# A nanobody against the competence-specific regulator of Amphritea balenae

The surface this nanobody covers is mostly helical and has two main parts. One is a hydrophobic stretch near the end of the target chain, carrying a tyrosine, a methionine and two neighboring phenylalanines. The other mixes leucines with long, positively charged side chains. The target is a competence-specific regulator from Amphritea balenae, possibly a single domain of it.

Target sequence: MAALPGLGPKSAQWLAQVGIITEQQLRKLGPVRAFLLLERGCSVKPSLNFLYAMVGALEERHWQDVALHDKARLLMELESYREMDQFFE

Starting nanobody (VHH): QVQLVESGGGSVQAGGSLRLSCAASGYLDDIDPVAWFRQAPGKGDERVAVIYILTGYTNYADSVKGRFTISQDNAKNTVYLQMNSLKPEDTALYYCASLDYGSTSPSGINWGQGTQVTVSS

A model of the two together, with the target as the first chain:
């Protein structure tokens, strides 16, 4: 889908299942929270590579560079948001 | 930080209805999710209902399913809790909380002060 540059059409389908159809929506929500929306609402459980791909698409970086340099930070943000999500859910 | 102000509480007889409002000081687009909690006398806090502003997804505590409905009105920057078929056990201080949009940490949580609901037999 052309609205999500750097992500393939399957990725765009998954994001659309949770209401994310534009780059602006993904950028405002952030890739960490988008990833956790997909875990709950998508028919397929996303891999961490998909998290890295979303970060890479937004930051114009290859997903492998994101995985190499940002993994620890992203995992910390994921765990923090899981706690917040459980608090509200 | 967004401020939340609840209103609509009061006293009703069992079987009655009330609608609570959670008014945000800014845009609803700047917070996600918004939830209602309640604290009954002698009990801990209970998560009553949540709405995810971005997706419209809602969820409810089992004790209120079918009786309570959470909704949003973006034009008024307000989240509502419609409470029907009220029971004495619904008596509590009701308050809303939200998370700043994009936040992943507790520092992004906004708390309301609460509104009292009292349901008499």
């Amino acid at each position: 889908m052309a609205a999500l540059p750097g992500l393939g059409p399957k990725s765009a389908q998954w994001l659309a299942q949770v209401g994310i159809i534009t780059e602006q929506q993904l950028r405002k929500l952030g890739p960490v929270r988008a990833f956790l929306l997909l875990e709950r609402g998508c028919s397929v459980k996303p891999s961490l590579n998909f998290l890295y791909a979303m970060v890479g698409a937004l930051e114009e970086r290859h997903w492998q560079d994101v995985a190499l340099h940002d993994k620890a930070r992203l995992l910390m943000e994921l765990e923090s948001y899981r706690e917040m999500d459980q608090f509200f859910e | 930080q967004v401020q939340l102000v609840e209103s609509g509480g009061g006293s009703v007889q069992a079987g009655g209805s009330l609608r609570l409002s959670c008014a945000a000081s800014g845009y609803l687009d700047d917070i996600d999710p918004v939830a209602w909690f309640r604290q009954a006398p002698g009990k801990g806090d209970e998560r009553v209902a949540v709405i995810y502003i971005l997706t419209g997804y809602t969820n409810y505590a089992d004790s209120v399913k079918g009786r309570f409905t959470i909704s949003q009105d973006n034009a008024k920057n307000t989240v509502y809790l419609q409470m029907n078929s009220l029971k004495p056990e619904d008596t509590a201080l009701y308050y809303c909380a939200s998370l700043d949009y994009g936040s992943t940490s507790p520092s992004g949580i906004n708390w309301g002060q609460g509104t009292q609901v009292t349901v008499s037999s």

Residues are numbered sequentially along each chain, not by an antibody scheme. Every structure and binding outcome here comes from computation, with nothing measured. Each mutant is compared with the parent sequence, meaning the best design up to that point.

## The target's aromatic patch and its borders

Predicted affinity for the target is reduced after A97→L. At the base of the binder's CDR3, A97 only grazes target F88. Leucine offers more nonpolar surface, but the mutant has no reliable docked structure, so there may be too little room for it in this setting.

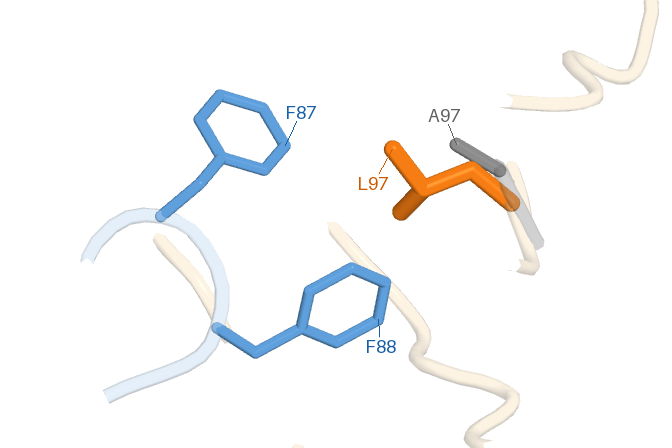
A97→L beside target F87 and F88, with the old side chain in gray, the new one in orange and target residues in blue. In every panel, a dashed line is a polar contact in that particular model; the description keeps to bonds found in a majority of the models.

As for D32→L/P106→L, the binder is predicted to end up binding worse. D32 in CDR1 forms a salt bridge and a backbone hydrogen bond with target R33, while P106 in CDR3 rests against target M84. The mutations remove a complementary charge and a ring that stiffens the loop. The mutant cannot be placed with confidence, and either change could be responsible.

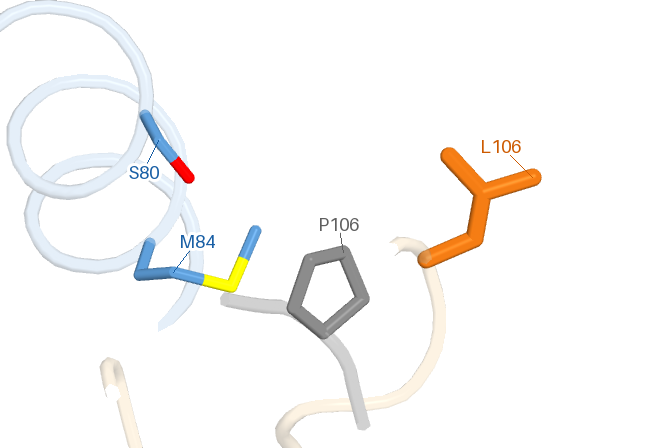
P106→L near target S80 and M84, with the mutant laid onto the earlier design's pose.

In the model, D32→Y/L54→M appears to compromise binding. The charge facing target R33 is again removed, and CDR2's L54, which lies against target L29, becomes a longer, more flexible residue. No dependable pose emerges, and the two effects cannot be separated.

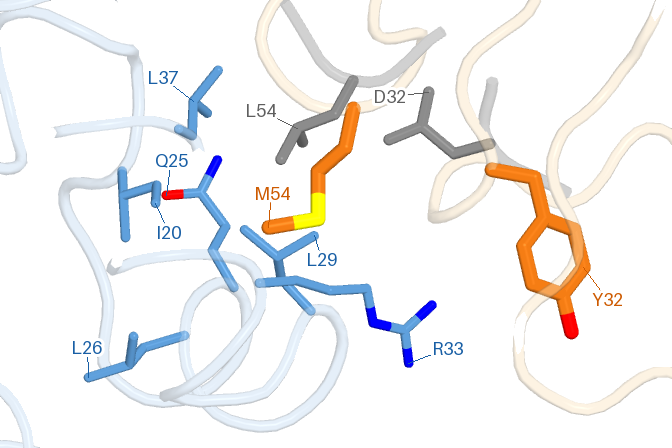
L54→M and D32→Y with nearby target residues, including L29, R33 and L37.

Adding N59→S to the binder should make binding weaker. N59 in CDR2 leans on E89, the last residue of the target sequence. Serine is also polar but may be too short to keep that contact, although the mutant's uncertain placement leaves this unconfirmed.

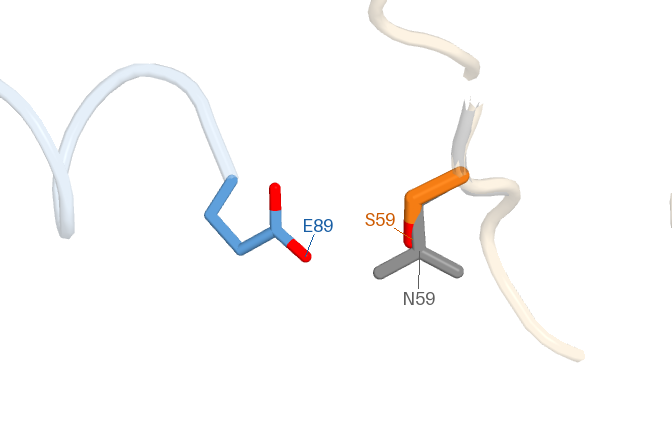
N59→S near target E89, with the mutant laid onto the earlier design's pose.

## Loop contacts around target K28, L29 and R33

For the D30→R/Y52→M mutant, predicted binding is far worse. D30 in CDR1 just brushes target K28, and Y52 in CDR2 hydrogen-bonds to target D85. Arginine brings positive charge near a lysine, while methionine lacks tyrosine's hydroxyl and ring. Both are plausible costs, but with no trustworthy complex and no single mutants, neither can be singled out.

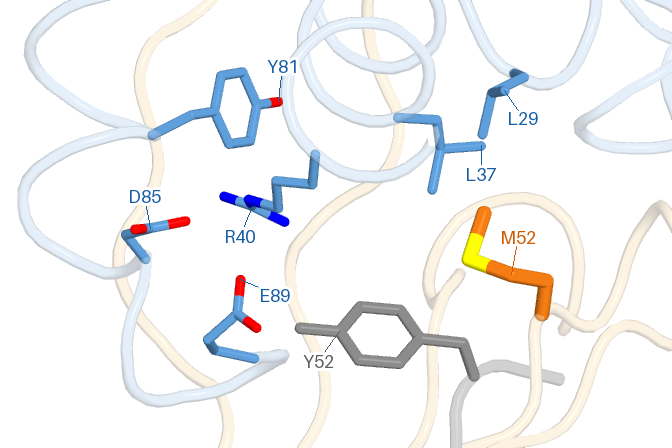
Y52→M among target residues including L37, R40 and D85.

Computed affinity is reduced after S103→I. This CDR3 serine takes part in a backbone hydrogen bond with target R33. Such a bond depends on loop shape, which a bulky, β-branched isoleucine might disturb. The mutant gives no firm pose in which to check this.

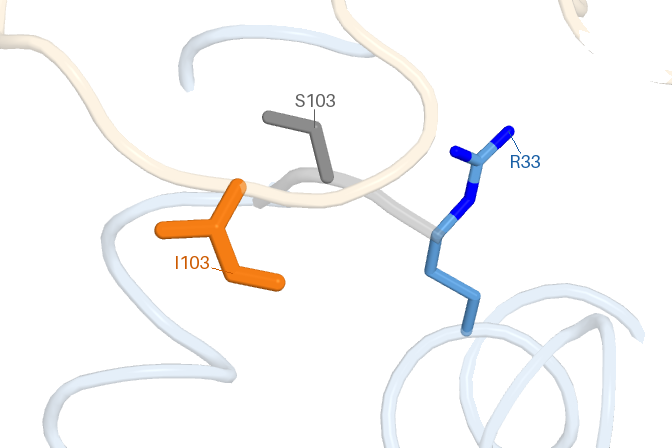
S103→I near target R33, with the mutant laid onto the earlier design's pose.

With L54→T, the binder is expected to end up binding worse. Threonine is shorter and more polar than the leucine that meets target L29, and the docking becomes uncertain. The likely cost is hydrophobic contact, though the earlier methionine mutant, with its second change, leaves open whether any other nonpolar residue would serve.

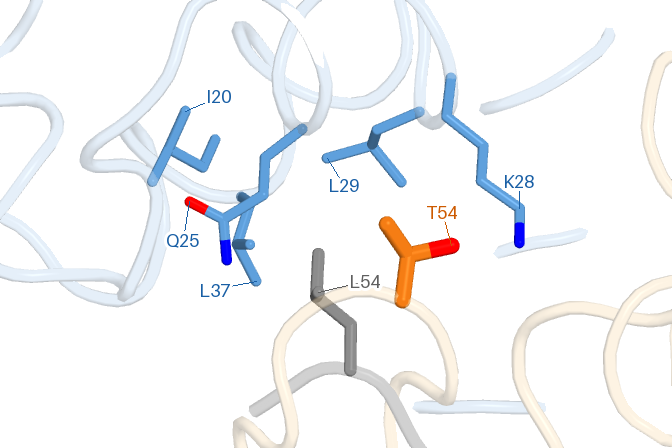
L54→T near target I20, Q25, K28, L29 and L37.

By the prediction, D29→K appears to compromise binding severely. D29 in CDR1 is linked to target K28 by a backbone hydrogen bond, and the mutant finds no convincing position on the target. Lysine could in principle make the same bond, so repulsion near the target's K28 and R33 is the more plausible explanation.

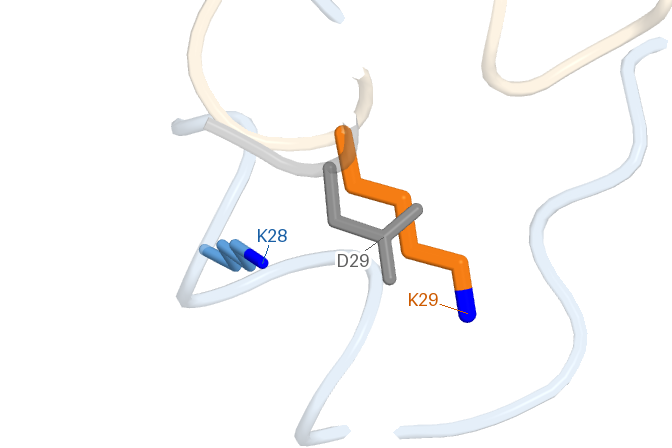
D29→K near target K28, with the mutant laid onto the earlier design's pose.

## Side chains facing target F88, and the CDR2 tip

Adding L99→Q should make binding much weaker. L99 in CDR3 sits against the rings of target Y81 and F88. Glutamine is similar in size, but its amide is costly to bury without hydrogen-bond partners. That may explain why no well-defined complex is obtained.

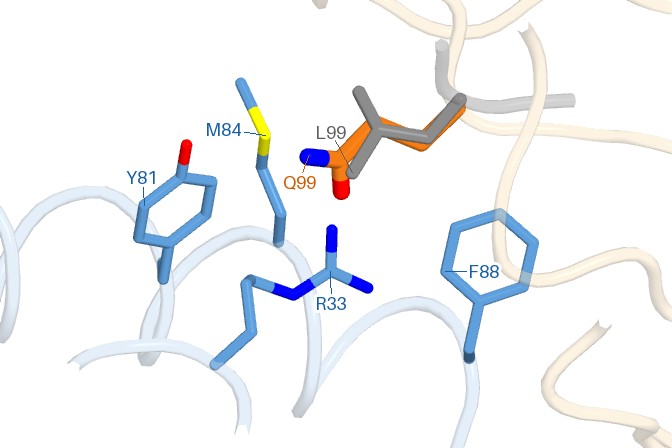
L99→Q near target R33, Y81, M84 and F88.

For the I109→T mutant, the modelled interface binds worse. I109, late in CDR3, touches target M84, F87 and F88. Threonine keeps the branching but is smaller and carries a hydroxyl, probably a poor match for these nonpolar neighbors. Its binding geometry is unresolved.

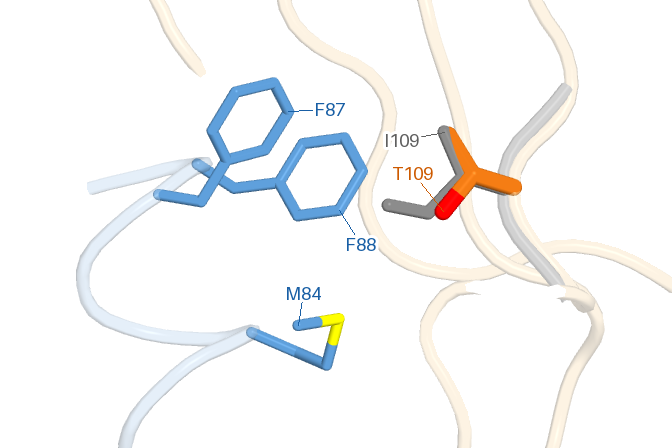
I109→T near target M84, F87 and F88, with the mutant laid onto the earlier design's pose.

Predicted affinity is sharply reduced after A35→M. The methyl group of A35, at the end of CDR1, already touches target F88. The mutant cannot be docked reliably, which suggests that methionine takes up space the ring needs.

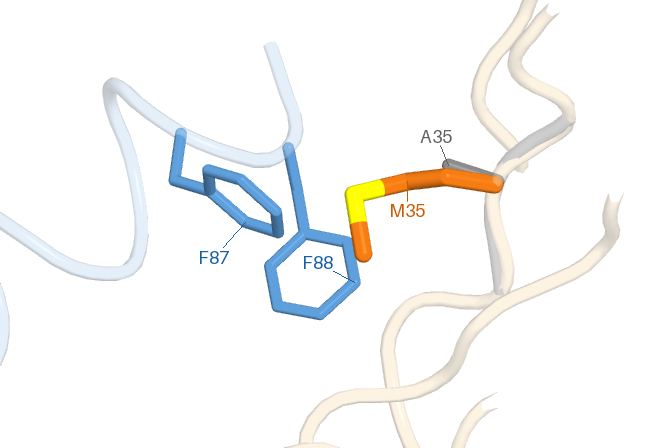
A35→M near target F87 and F88, with the mutant laid onto the earlier design's pose.

As for T55→V/L99→A, the binder is predicted to end up binding far better, and this mutant becomes the parent sequence. At the CDR2 tip, T55 only skims target V18 and L37, whereas V55 settles against target G19. In CDR3, A99 keeps the contact with target F88 and exchanges Y81 for M84.

The interface also shifts elsewhere. Binder Y52 gains contact with target L37, and binder L54 with target K28, while binder D29 loses its hydrogen bond to K28. Framework R47 leaves target F87 and moves a hydrogen bond from the backbone of target Q86 to that of F88. A less polar tip and a smaller side chain at 99 may let the binder sit differently, but the gain belongs to the pair.

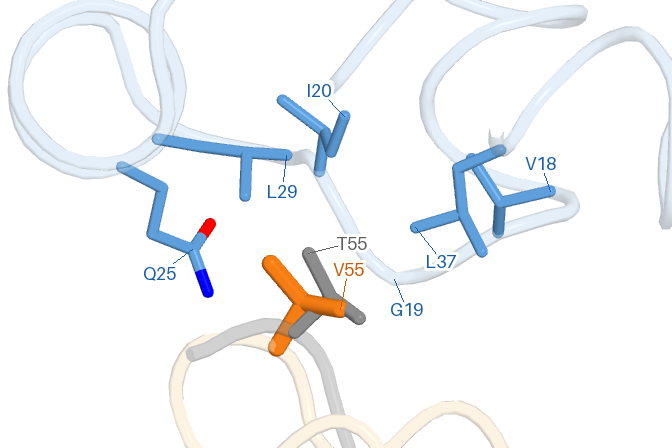
T55→V near target V18, G19, I20 and L37, with the old binder laid onto the new pose.

## Target K28 and R33 and the loops around them

In the model, Y101→F appears to boost binding, and it is carried forward. In the parent sequence, this CDR3 tyrosine lies against target K28 and R33 and hydrogen-bonds to the K28 backbone. Phenylalanine gives up that bond, keeps both packing contacts and adds target L29. Lysine and arginine have long hydrocarbon stems, and covering them and the leucine seems to be worth more than the hydroxyl.

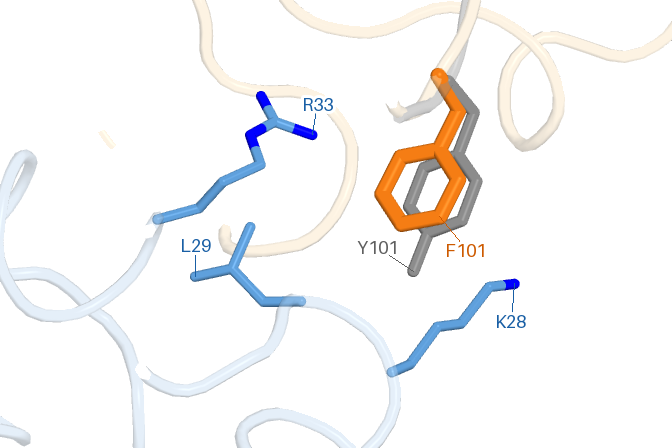
Y101→F beside target K28, L29 and R33.

Adding F101→Q should make binding weaker. Glutamine forms a hydrogen bond to target R33 but loses the ring's packing against K28, L29 and R33. As with tyrosine, a polar bond appears to offer less here than broad nonpolar contact.

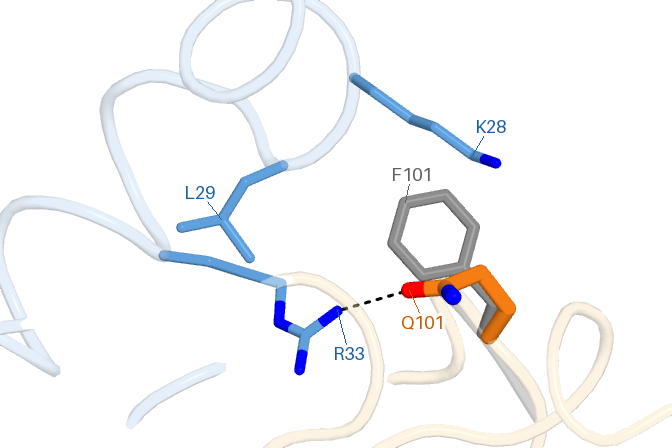
F101→Q beside target K28, L29 and R33.

For the A99→L/F101→Q mutant, the computed interface binds worse. L99 touches the same target residues as alanine, M84 and F88, while Q101 makes only glancing contact with K28 and R33. Binder D32 gains a backbone hydrogen bond to R33, and V55 reaches target I20, without making up the difference. Since F101→Q is unfavorable alone, this mutant says little about leucine at 99.

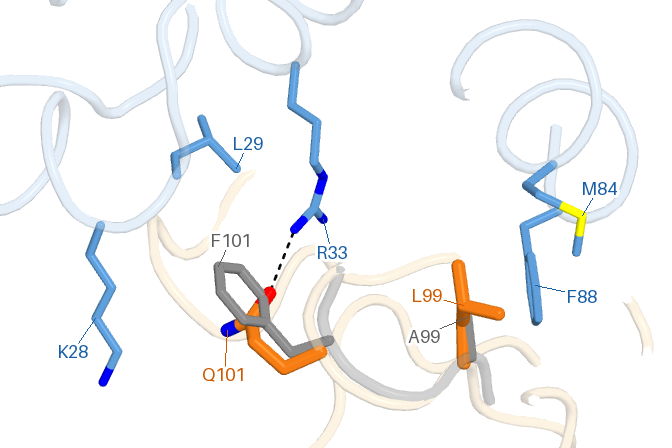
A99→L and F101→Q with target K28, L29, R33, M84 and F88.

Predicted affinity is greatly reduced after V55→P/F101→Y. In the parent sequence, V55 meets target G19 and F101 covers K28, L29 and R33, but the mutant has no credible pose. It differs from the earlier, well-docked T55→V/L99→A design only by the proline, which points to that residue as the main problem. Proline restricts the backbone and lacks an amide hydrogen, so it may distort the CDR2 tip.

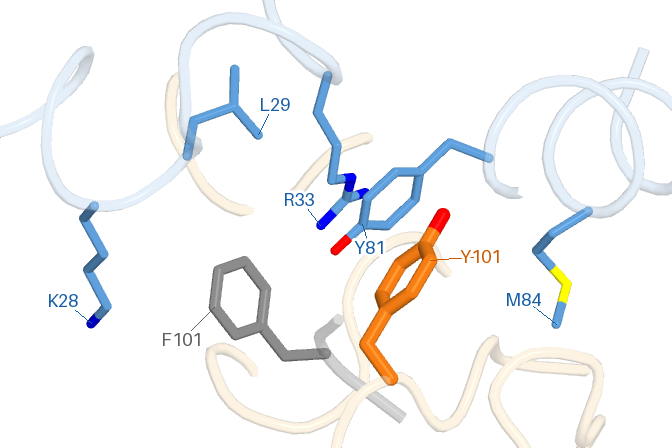
F101→Y near target K28, L29 and R33, with the mutant laid onto the earlier design's pose.

## CDR3 along the target's C-terminal helix

With A97→L, the binder is now expected to end up binding better, and the mutation joins the parent sequence. Where alanine hardly reaches target F88, leucine lies against both F87 and F88. The gain comes despite the loss of binder D32's salt bridge to target R33 and of A99's contact with M84. The same mutation is unfavorable in the starting design. The smaller residue at nearby position 99 may have made room, although positions 55 and 101 also differ.

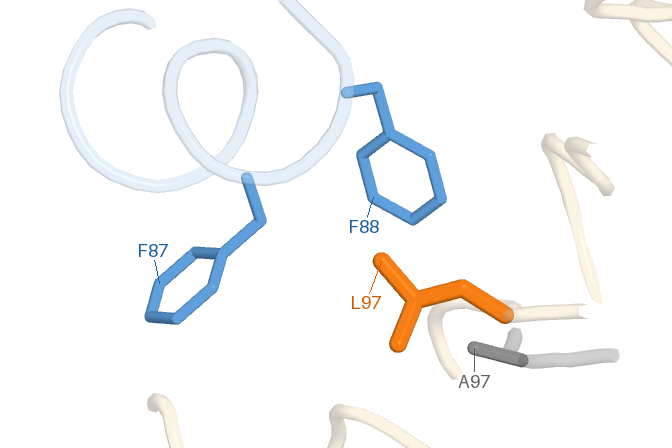
A97→L beside target F87 and F88.

By the prediction, T104→M appears to be neutral, so the parent sequence keeps threonine. Both residues at this CDR3 position touch target S80 and Y81, and methionine extends to E77. A flexible, nonpolar side chain probably gains little from brushing a glutamate.

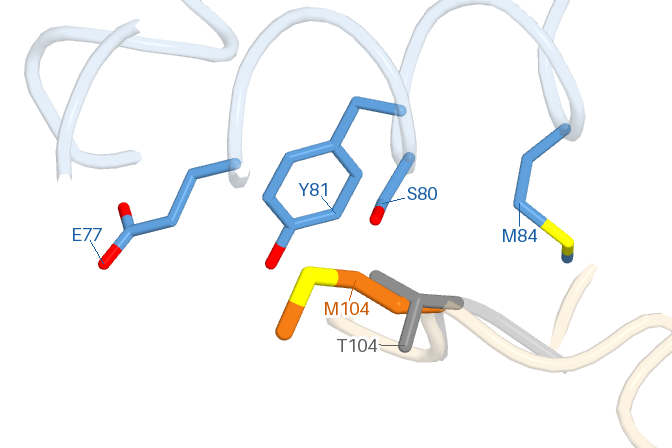
T104→M near target E77, S80, Y81 and M84.

## What this target wants from a binder

The best design overall carries T55→V/A97→L/L99→A/Y101→F. It is predicted to bind far better than the starting nanobody, with a confidently modelled interface.

Final sequence: QVQLVESGGGSVQAGGSLRLSCAASGYLDDIDPVAWFRQAPGKGDERVAVIYILVGYTNYADSVKGRFTISQDNAKNTVYLQMNSLKPEDTALYYCLSADFGSTSPSGINWGQGTQVTVSS

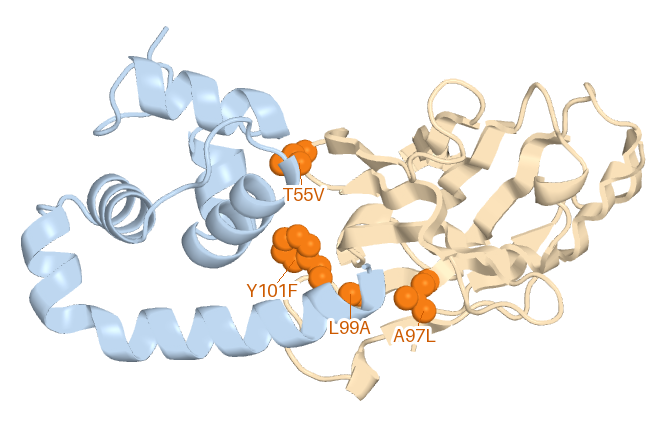
The whole final complex, with the target in pale blue, the binder in pale orange and the side chains that differ from the start as orange spheres.

The predictions favor a closely fitted, nonpolar enclosure for target F88, supplied by binder P33, A35, F37, L97, A99 and I109. Binder L97, P106 and I109 also cover target F87, and I109 reaches M84. Size appears to matter along with hydrophobicity: alanine suits position 35, and leucine at 97 helps in the background containing V55, A99 and F101.

At target K28, L29 and R33, the predictions favor packing, with leucine at binder position 54 and phenylalanine at 101, ahead of tyrosine or glutamine. The starting salt bridge to R33 is absent from the best design. In CDR2, V55 covers target G19 and I20, Y57 lies against V18, L37 and G41, and Y52 meets L37 and hydrogen-bonds to R40. Binder position 104 accepts threonine or methionine about equally.

The changes to avoid, by these predictions, are polar residues at binder positions 54, 99, 101 and 109, bulk at 35 or 103, serine at 59, proline at 55 and positive charge at 29, near the target's basic residues. Most of these are tested only in the starting design, and position 97 shows that a preference can reverse when the surrounding sequence changes.